# Editing a minibinder against a Chitinophaga PH domain-containing protein

The target, a PH domain-containing protein from Chitinophaga (possibly one domain of it): MRKEKKPHVILKIFNRNGGEGEFTKIITEENQSSYTAQLKGLPEEEKGLIIYKKDENNWFLITKSRVRFASEGIGYELFLEDVDSVGYCRESFEAYSTKFRLSDKNGHDYIVHFDKKDDFITMTQTIYFWNQR

The starting minibinder, 70 residues long: QEEEEDEEEEEYERMRKAWNIIQTVLFNIKSFGKEELRRMYRKLEEYYRGMNRDLQEIIEEVRKHLRKRI

The predicted pose of the binder on its target:
């Protein structure tokens, strides 16, 4: 069974890597209404922490227990327990490098885009820490 | 609890130098000259042993791409 990182440490790592960007925000009481669809159905004790949201078809939400995301309008949800690895795509080295990969324990890969260099850096480092064994 | 929390953060922070090199490579691999690419390759080799297995896997992937261009 995997140990969840503490929310405030996740936020600390996020901030150390540059923090909020054009599309990437820490979720607060004040801004959570902008992310109602992304936060829908989360239990009360599992708050949204960090969200990248370019538009309704391209977003990525981090909580202590799971990630939810949409890529090109297709929605996904991965619990921390089910994530096998994260990393960069082969395409990141051959084309513009804002693609990131999550792999689940059943061998499925999920490709996400984080437009803008700053958003890519903060999101990928935060996801790596969130998943760190 | 606080001690465990510090250990996780310290583990991540030990890896920050390798992450900085990886990110530099990702954003500059097409514009760097061969001397700079060789320098990045050697830095990643230097850091490799001190990293956890997840990051070692990423470093190897990055080093494979660097080898193609060196």
């Amino acid at each position: 069974m995997r140990k969840e990182k503490k929310p405030h440490v996740i936020l600390k790592i996020f901030n150390r890597n540059g923090g909020e960007g054009e599309f990437t925000k820490i979720i607060t009481e004040e801004n959570q209404s902008s992310y109602t669809a992304q936060l829908k159905g989360l239990p009360e004790e599992e708050k949204g922490l960090i969200i990248y949201k370019k538009d309704e078809n391209n977003w990525f939400l981090i909580t202590k227990s799971r990630v939810r995301f949409a890529s090109e309008g297709i929605g996904y949800e991965l619990f921390l327990e089910d994530v096998d690895s994260v990393g960069y795509c082969r395409e990141s080295f051959e084309a513009y490098s804002t693609k990131f990969r999550l792999s689940d324990k059943n061998g499925h890969d999920y490709i996400v885009h984080f437009d803008k260099k700053d958003d890519f850096i903060t999101m990928t480092q935060t996801i790596y820490f969130w998943n760190q064994r | 609890q606080e001690e465990e929390e510090d250990e996780e953060e310290e583990e991540y922070e030990r890896m920050r130098k390798a992450w900085n090199i990886i990110q530099t490579v990702l954003f500059n691999i097409k514009s760097f000259g061969k001397e700079e690419l060789r320098r990045m390759y050697r830095k990643l080799e230097e850091y490799y042993r001190g990293m956890n297995r997840d990051l070692q896997e990423i470093i190897e992937e990055v080093r494979k791409h660097l080898r193609k261009r060196i």

The binder meets the target with helices 1 and 3. The acidic beginning of helix 1 faces a basic stretch of the target that includes Lys3, Lys12 and Arg16. Further along, binder Tyr12 and Trp19 lie against target Tyr128, while binder Leu26 and Phe27 cover a hydrophobic patch of target Tyr88, Phe93, Phe120 and Ile121. Helix 3 runs past target Gly87, Arg90 and Phe93.

All structures and binding outcomes here are predicted, not measured. Each round edits the parent, meaning the best design so far.

## Round 1: Q23D and L26D

What is the net effect of Q23D and L26D on binding?

A large predicted loss. In the parent, Gln23 rests on target Ile121, and Leu26 on target Tyr88, Ser92 and Phe93. The variant has no reliable pose, plausibly because short, charged aspartates are costly to bury against this greasy surface.

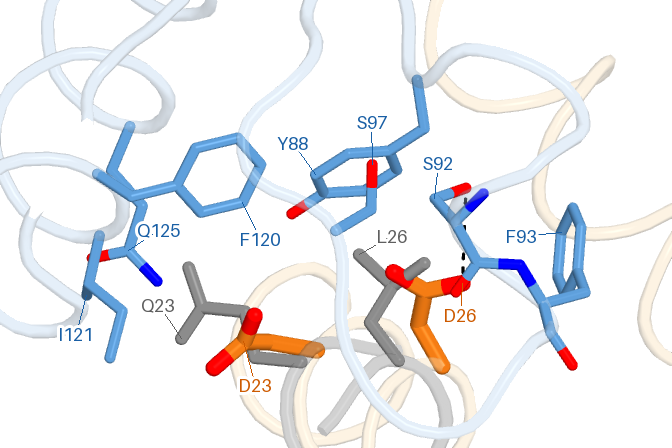
Q23D and L26D beside target Tyr88, Phe93 and Ile121, with old side chains gray, new ones orange and target residues blue. These views use one predicted model apiece and draw its polar contacts as dashes; a bond that most other predictions lack is treated as absent in the text.

## Round 2: E3D, L26I and E61L

Do E3D, L26I and E61L improve on the parent?

No, they are a long step backward in predicted binding, with no dependable placement. Of the three binder residues, only Leu26 has steady target contacts. Isoleucine branches closer to the backbone and may fit poorly against target Tyr88 and Phe93, though that edit is not tested alone.

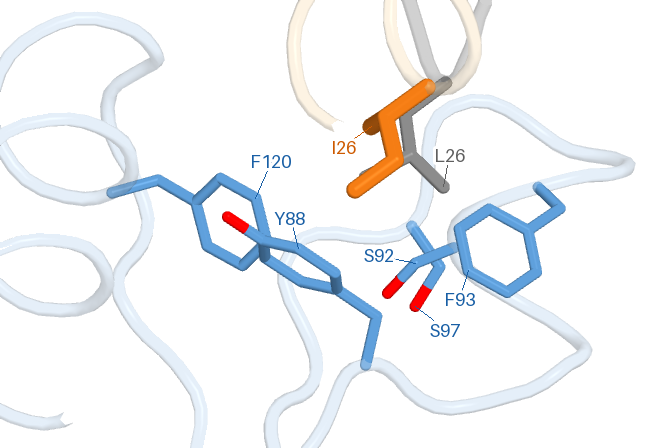
L26I beside target Tyr88, Ser92 and Phe93.

## Round 3: E9I, E11D and F27Y

Does the variant with E9I, E11D and F27Y lose affinity?

Yes, predicted affinity drops sharply, and the pose is uncertain. E9I removes the charge that pairs with target Lys12 and Arg16, and F27Y adds a hydroxyl to a ring lying on target Lys117, Phe120 and Ile121. Either could hurt, whereas binder Glu11 only grazes target Gln132.

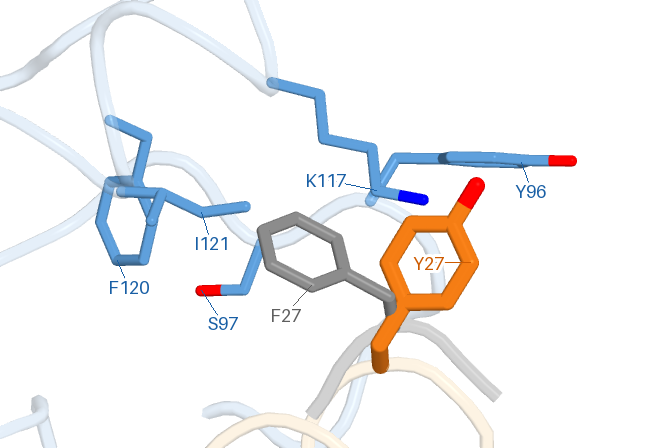
F27Y beside target Lys117, Phe120 and Ile121.

## Round 4: E5A and E9K

With E5A and E9K, does binding match, exceed or fall short of the parent's?

It is predicted to fall far short, and no convincing complex emerges. Alanine cannot make binder Glu5's hydrogen bond to target His8. Lysine reverses the charge facing target Lys12 and Arg16, probably turning attraction into repulsion.

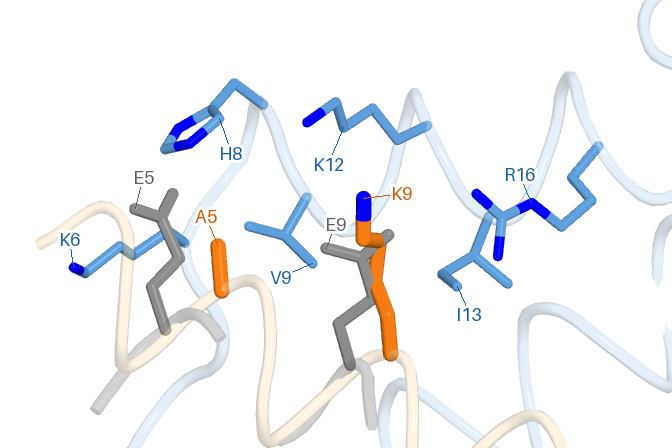
E5A and E9K beside target His8, Lys12 and Arg16.

## Round 5: E5L, W19Q and F27Q

What do E5L, W19Q and F27Q do to binding overall?

They bring a heavy predicted loss and leave the pose unresolved. Binder Trp19 spans target Tyr88, Gln125 and Tyr128, and binder Phe27 covers target Phe120 and Ile121. Flexible, polar glutamines probably replace those rings poorly, and leucine cannot keep the hydrogen bond to target His8.

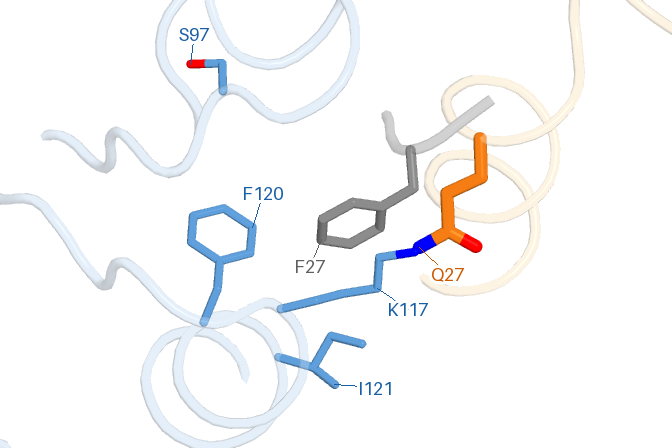
F27Q beside target Lys117, Phe120 and Ile121.

## Round 6: E8K and Q23Y

Is the variant with E8K and Q23Y an improvement?

No, it is computed to be much worse, with no trustworthy pose. Binder Glu8 lies against target Lys5, which may repel a lysine. Tyrosine may also be too bulky for the place binder Gln23 occupies on target Ile121.

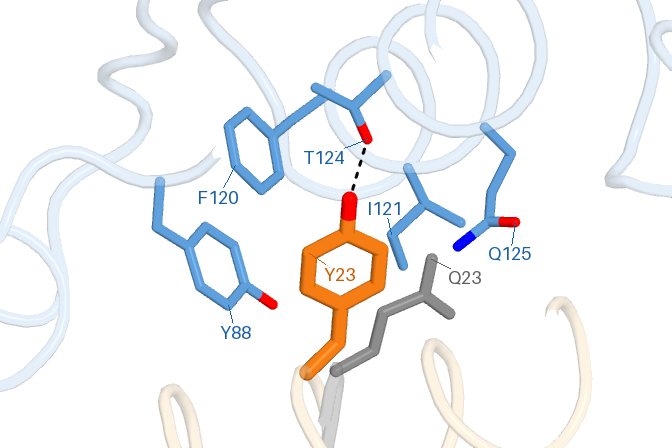
Q23Y beside target Tyr88, Ile121 and Gln125.

## Round 7: D6R and H65F

Do D6R and H65F cost the binder affinity?

No, it gains predicted affinity, and this variant becomes the parent. Binder His65 touches target Arg90 and Phe93, while its replacement lies on target Phe93 and Glu94. A more hydrophobic ring plausibly suits that phenylalanine. Binder position 6 has no steady contact before or after, but a contribution from D6R cannot be excluded.

Elsewhere, binder Ile22 gains contact with target Phe93 and binder Glu11 with target Gln132, while binder Lys30 lets go of target Glu94.

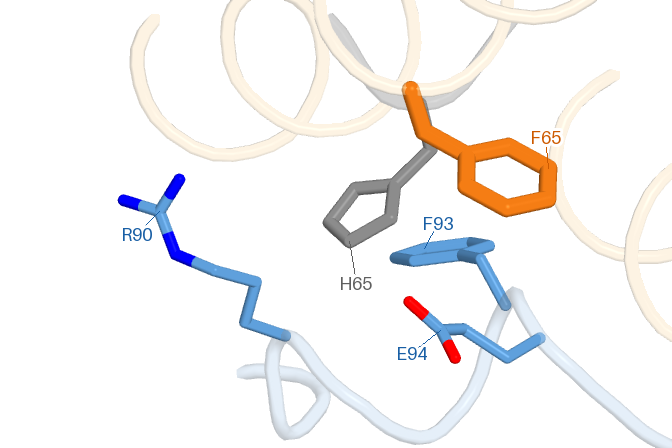
H65F beside target Arg90, Phe93 and Glu94.

## Round 8: W19G, I29Y and F65R

What is the net result of W19G, I29Y and F65R?

A large loss in modelled binding, without a settled pose. Glycine removes the ring against target Tyr88 and Tyr128 and tends to weaken helices. Arginine replaces an aromatic partner of target Phe93 with a positive charge near target Arg90. Binder Ile29 only skims the target, so its edit is harder to interpret.

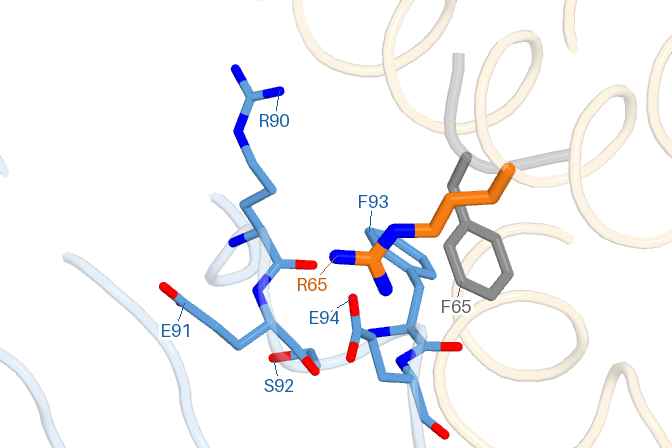
F65R, laid onto the parent's pose, beside target Arg90, Phe93 and Glu94.

## Round 9: E9D and Q23E

Do E9D and Q23E make a better binder?

No, the prediction is a major setback, with no reliable placement. Aspartate keeps binder Glu9's charge but may be too short to bridge target Lys12 and Arg16. Q23E keeps the shape but puts a charge against target Ile121. Even conservative edits can alter reach or the cost of burial.

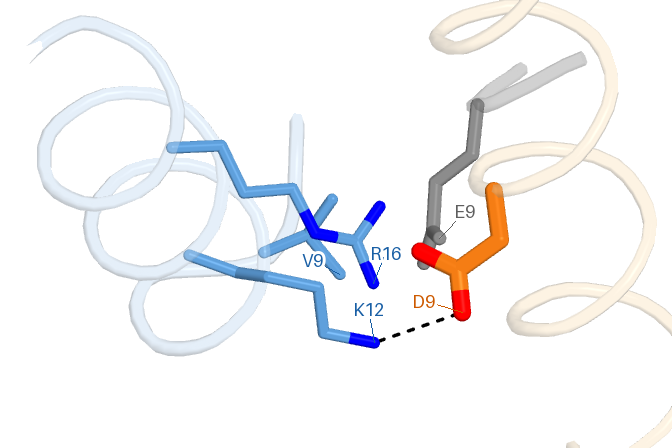
E9D beside target Val9, Lys12 and Arg16.

## Round 10: E5T, Y12T and W19Q

Is affinity lost with E5T, Y12T and W19Q?

Yes, much of the predicted affinity goes, along with any clear pose. Binder Tyr12 nestles against target Ile13, Tyr128 and Phe129 and hydrogen bonds to target Asn17 and Gln125, a span threonine is unlikely to cover. Losing binder Trp19's ring and Glu5's bond to target His8 may compound the damage.

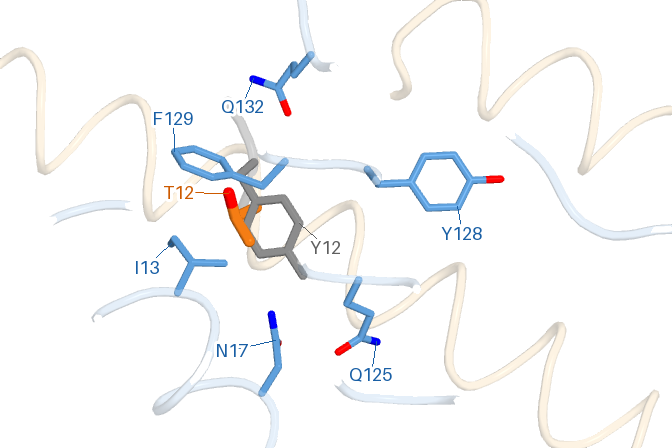
Y12T beside target Ile13, Asn17, Gln125 and Phe129.

## Round 11: W19D, I29F and V62Y

Does the variant with W19D, I29F and V62Y retain, exceed or fall short of the parent's binding?

It falls far short in the prediction and cannot be placed with confidence. Aspartate puts a small charged group where binder Trp19 meets two target tyrosines. The other edits add bulk near target Phe93 and may crowd it.

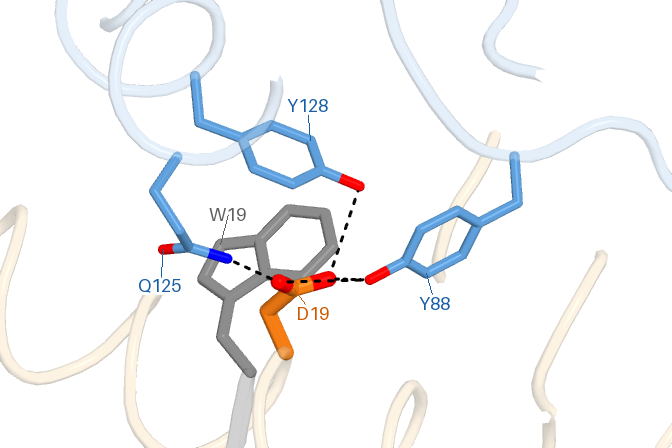
W19D beside target Tyr88, Gln125 and Tyr128.

## Round 12: E8G, F27Y and F65Y

On balance, how do E8G, F27Y and F65Y affect binding?

Predicted binding falls steeply, and the pose is undetermined. Glycine removes binder Glu8's side chain from target Lys5 and Phe129 and may loosen the helix. The tyrosines add hydroxyls near target Phe120 and Phe93. F27Y also accompanies the loss in round 3, which casts suspicion on it without isolating it.

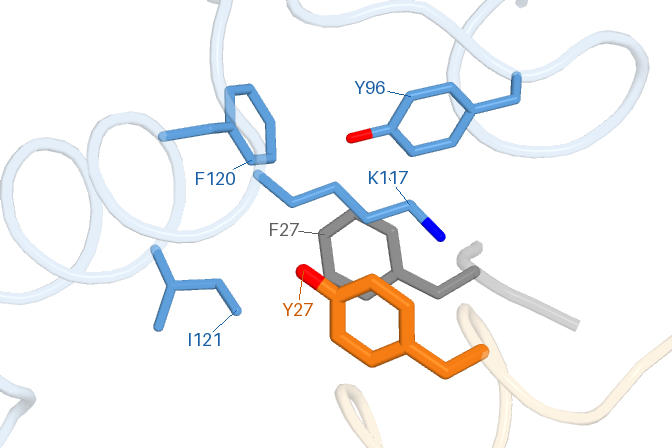
F27Y beside target Tyr96, Lys117, Phe120 and Ile121.

## Round 13: M15K and E61L

Are M15K and E61L an improvement over the parent?

No, they are a large step backward in computed binding. Binder Lys15 touches target Tyr128 as the methionine does, but brings a charge. E61L trades a salt bridge with target Arg90 for nonpolar contact with that arginine and target Phe93, which may be a poor exchange.

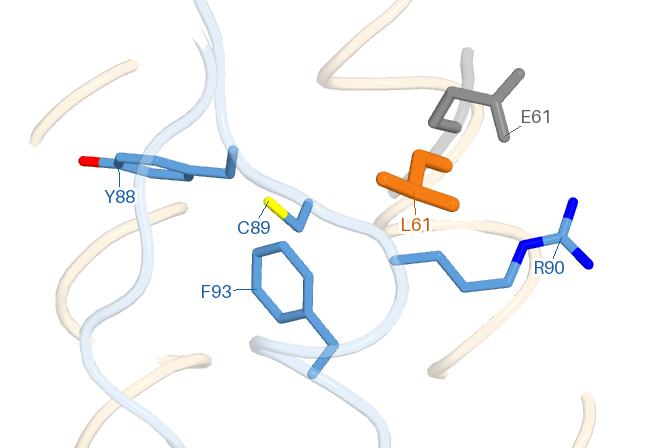
E61L beside target Arg90 and Phe93.

## Round 14: E3D and R16M

Does the binder lose affinity with E3D and R16M?

Yes, predicted affinity is far lower. Binder position 3 has no steady contact either way, and binder position 16 only brushes the target near Asn17, as arginine or methionine. Binder Glu4 stops resting on target Lys3, but these small changes do not explain so large a loss.

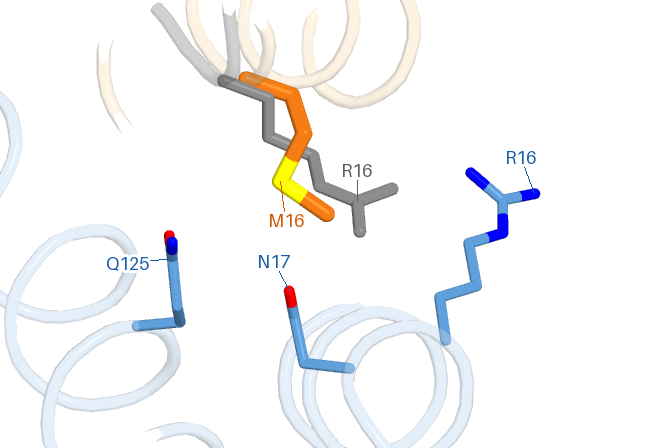
Binder R16M beside target Arg16, Asn17 and Gln125.

## Round 15: Q1N, I58D and K64E

With Q1N, I58D and K64E, does binding match, exceed or fall short of the parent's?

It is predicted to exceed it, and all three edits carry forward. Binder Ile58 simply rests on target Gly87, whereas Asp58 hydrogen bonds to the backbone of target Tyr88 and to target Tyr128. Satisfying these polar groups may explain the gain, though the edits are not separated. Binder Asn1 gives up the contact with target Lys6, and position 64 has no steady contact in either form.

Elsewhere, binder Arg53 gains a salt bridge with target Asp84, and binder Arg16 a hydrogen bond to target Asn17. Binder Tyr12 and Met15 lose contact with target Tyr128, the methionine now meeting target Gln132.

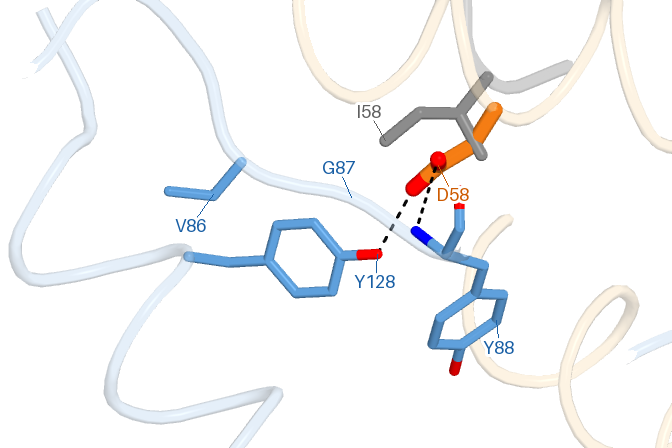
I58D beside target Gly87, Tyr88 and Tyr128.

## Round 16: Q23H and L26I

What is the net effect of Q23H and L26I?

A large predicted loss in binding. Binder His23 keeps the contact with target Ile121 and adds hydrogen bonds to target Tyr88, Thr124 and Gln125, while binder Ile26 keeps leucine's partners and adds target Tyr88. Smaller gains and losses run along helix 1, where Glu8 loses its backbone hydrogen bond to target Gln132. The contacts do not account for the outcome, and more of them need not mean better predicted binding.

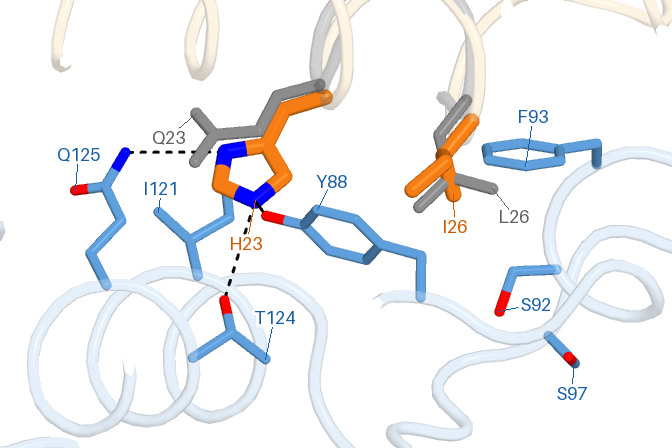
Q23H and L26I beside target Tyr88, Phe93, Ile121 and Gln125.

## The resulting design

The best design comes from round 15 and carries Q1N, D6R, I58D, K64E and H65F. It is predicted to bind far better than the start, with a confidently modelled interface.

Its sequence: NEEEEREEEEEYERMRKAWNIIQTVLFNIKSFGKEELRRMYRKLEEYYRGMNRDLQEDIEEVREFLRKRI

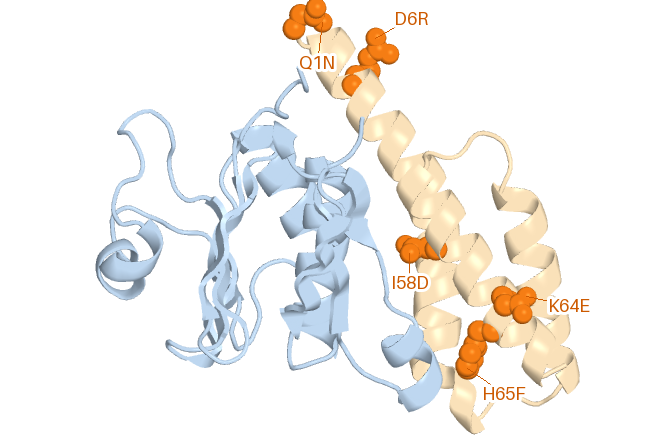
The final complex, with the target pale blue, the binder pale orange and side chains that differ from the start as orange spheres.

## What does this target want from a binder?

The predictions favor glutamates at binder positions 4, 5, 8, 9 and 13, facing the target's basic stretch. They favor large aromatics at binder Tyr12 and Trp19, around target Gln125, and a neutral Gln23 against target Ile121. Binder Ile22, Leu26, Phe27, Val62 and Phe65 supply hydrophobic cover around target Phe93 and Phe120. Helix 3 also offers polar partners: Arg53 for target Asp84, Asp54 and Asp58 for the backbone of target Val86 and Tyr88, and Glu61 for target Arg90.

The predictions disfavor removing, shortening or reversing the acidic side chains at binder positions 5, 8 and 9, shrinking Tyr12 or Trp19, and putting charges or hydroxyls on the hydrophobic patch. Even L26I appears only in variants with much weaker predicted binding. Because every round combines edits, each preference remains an inference.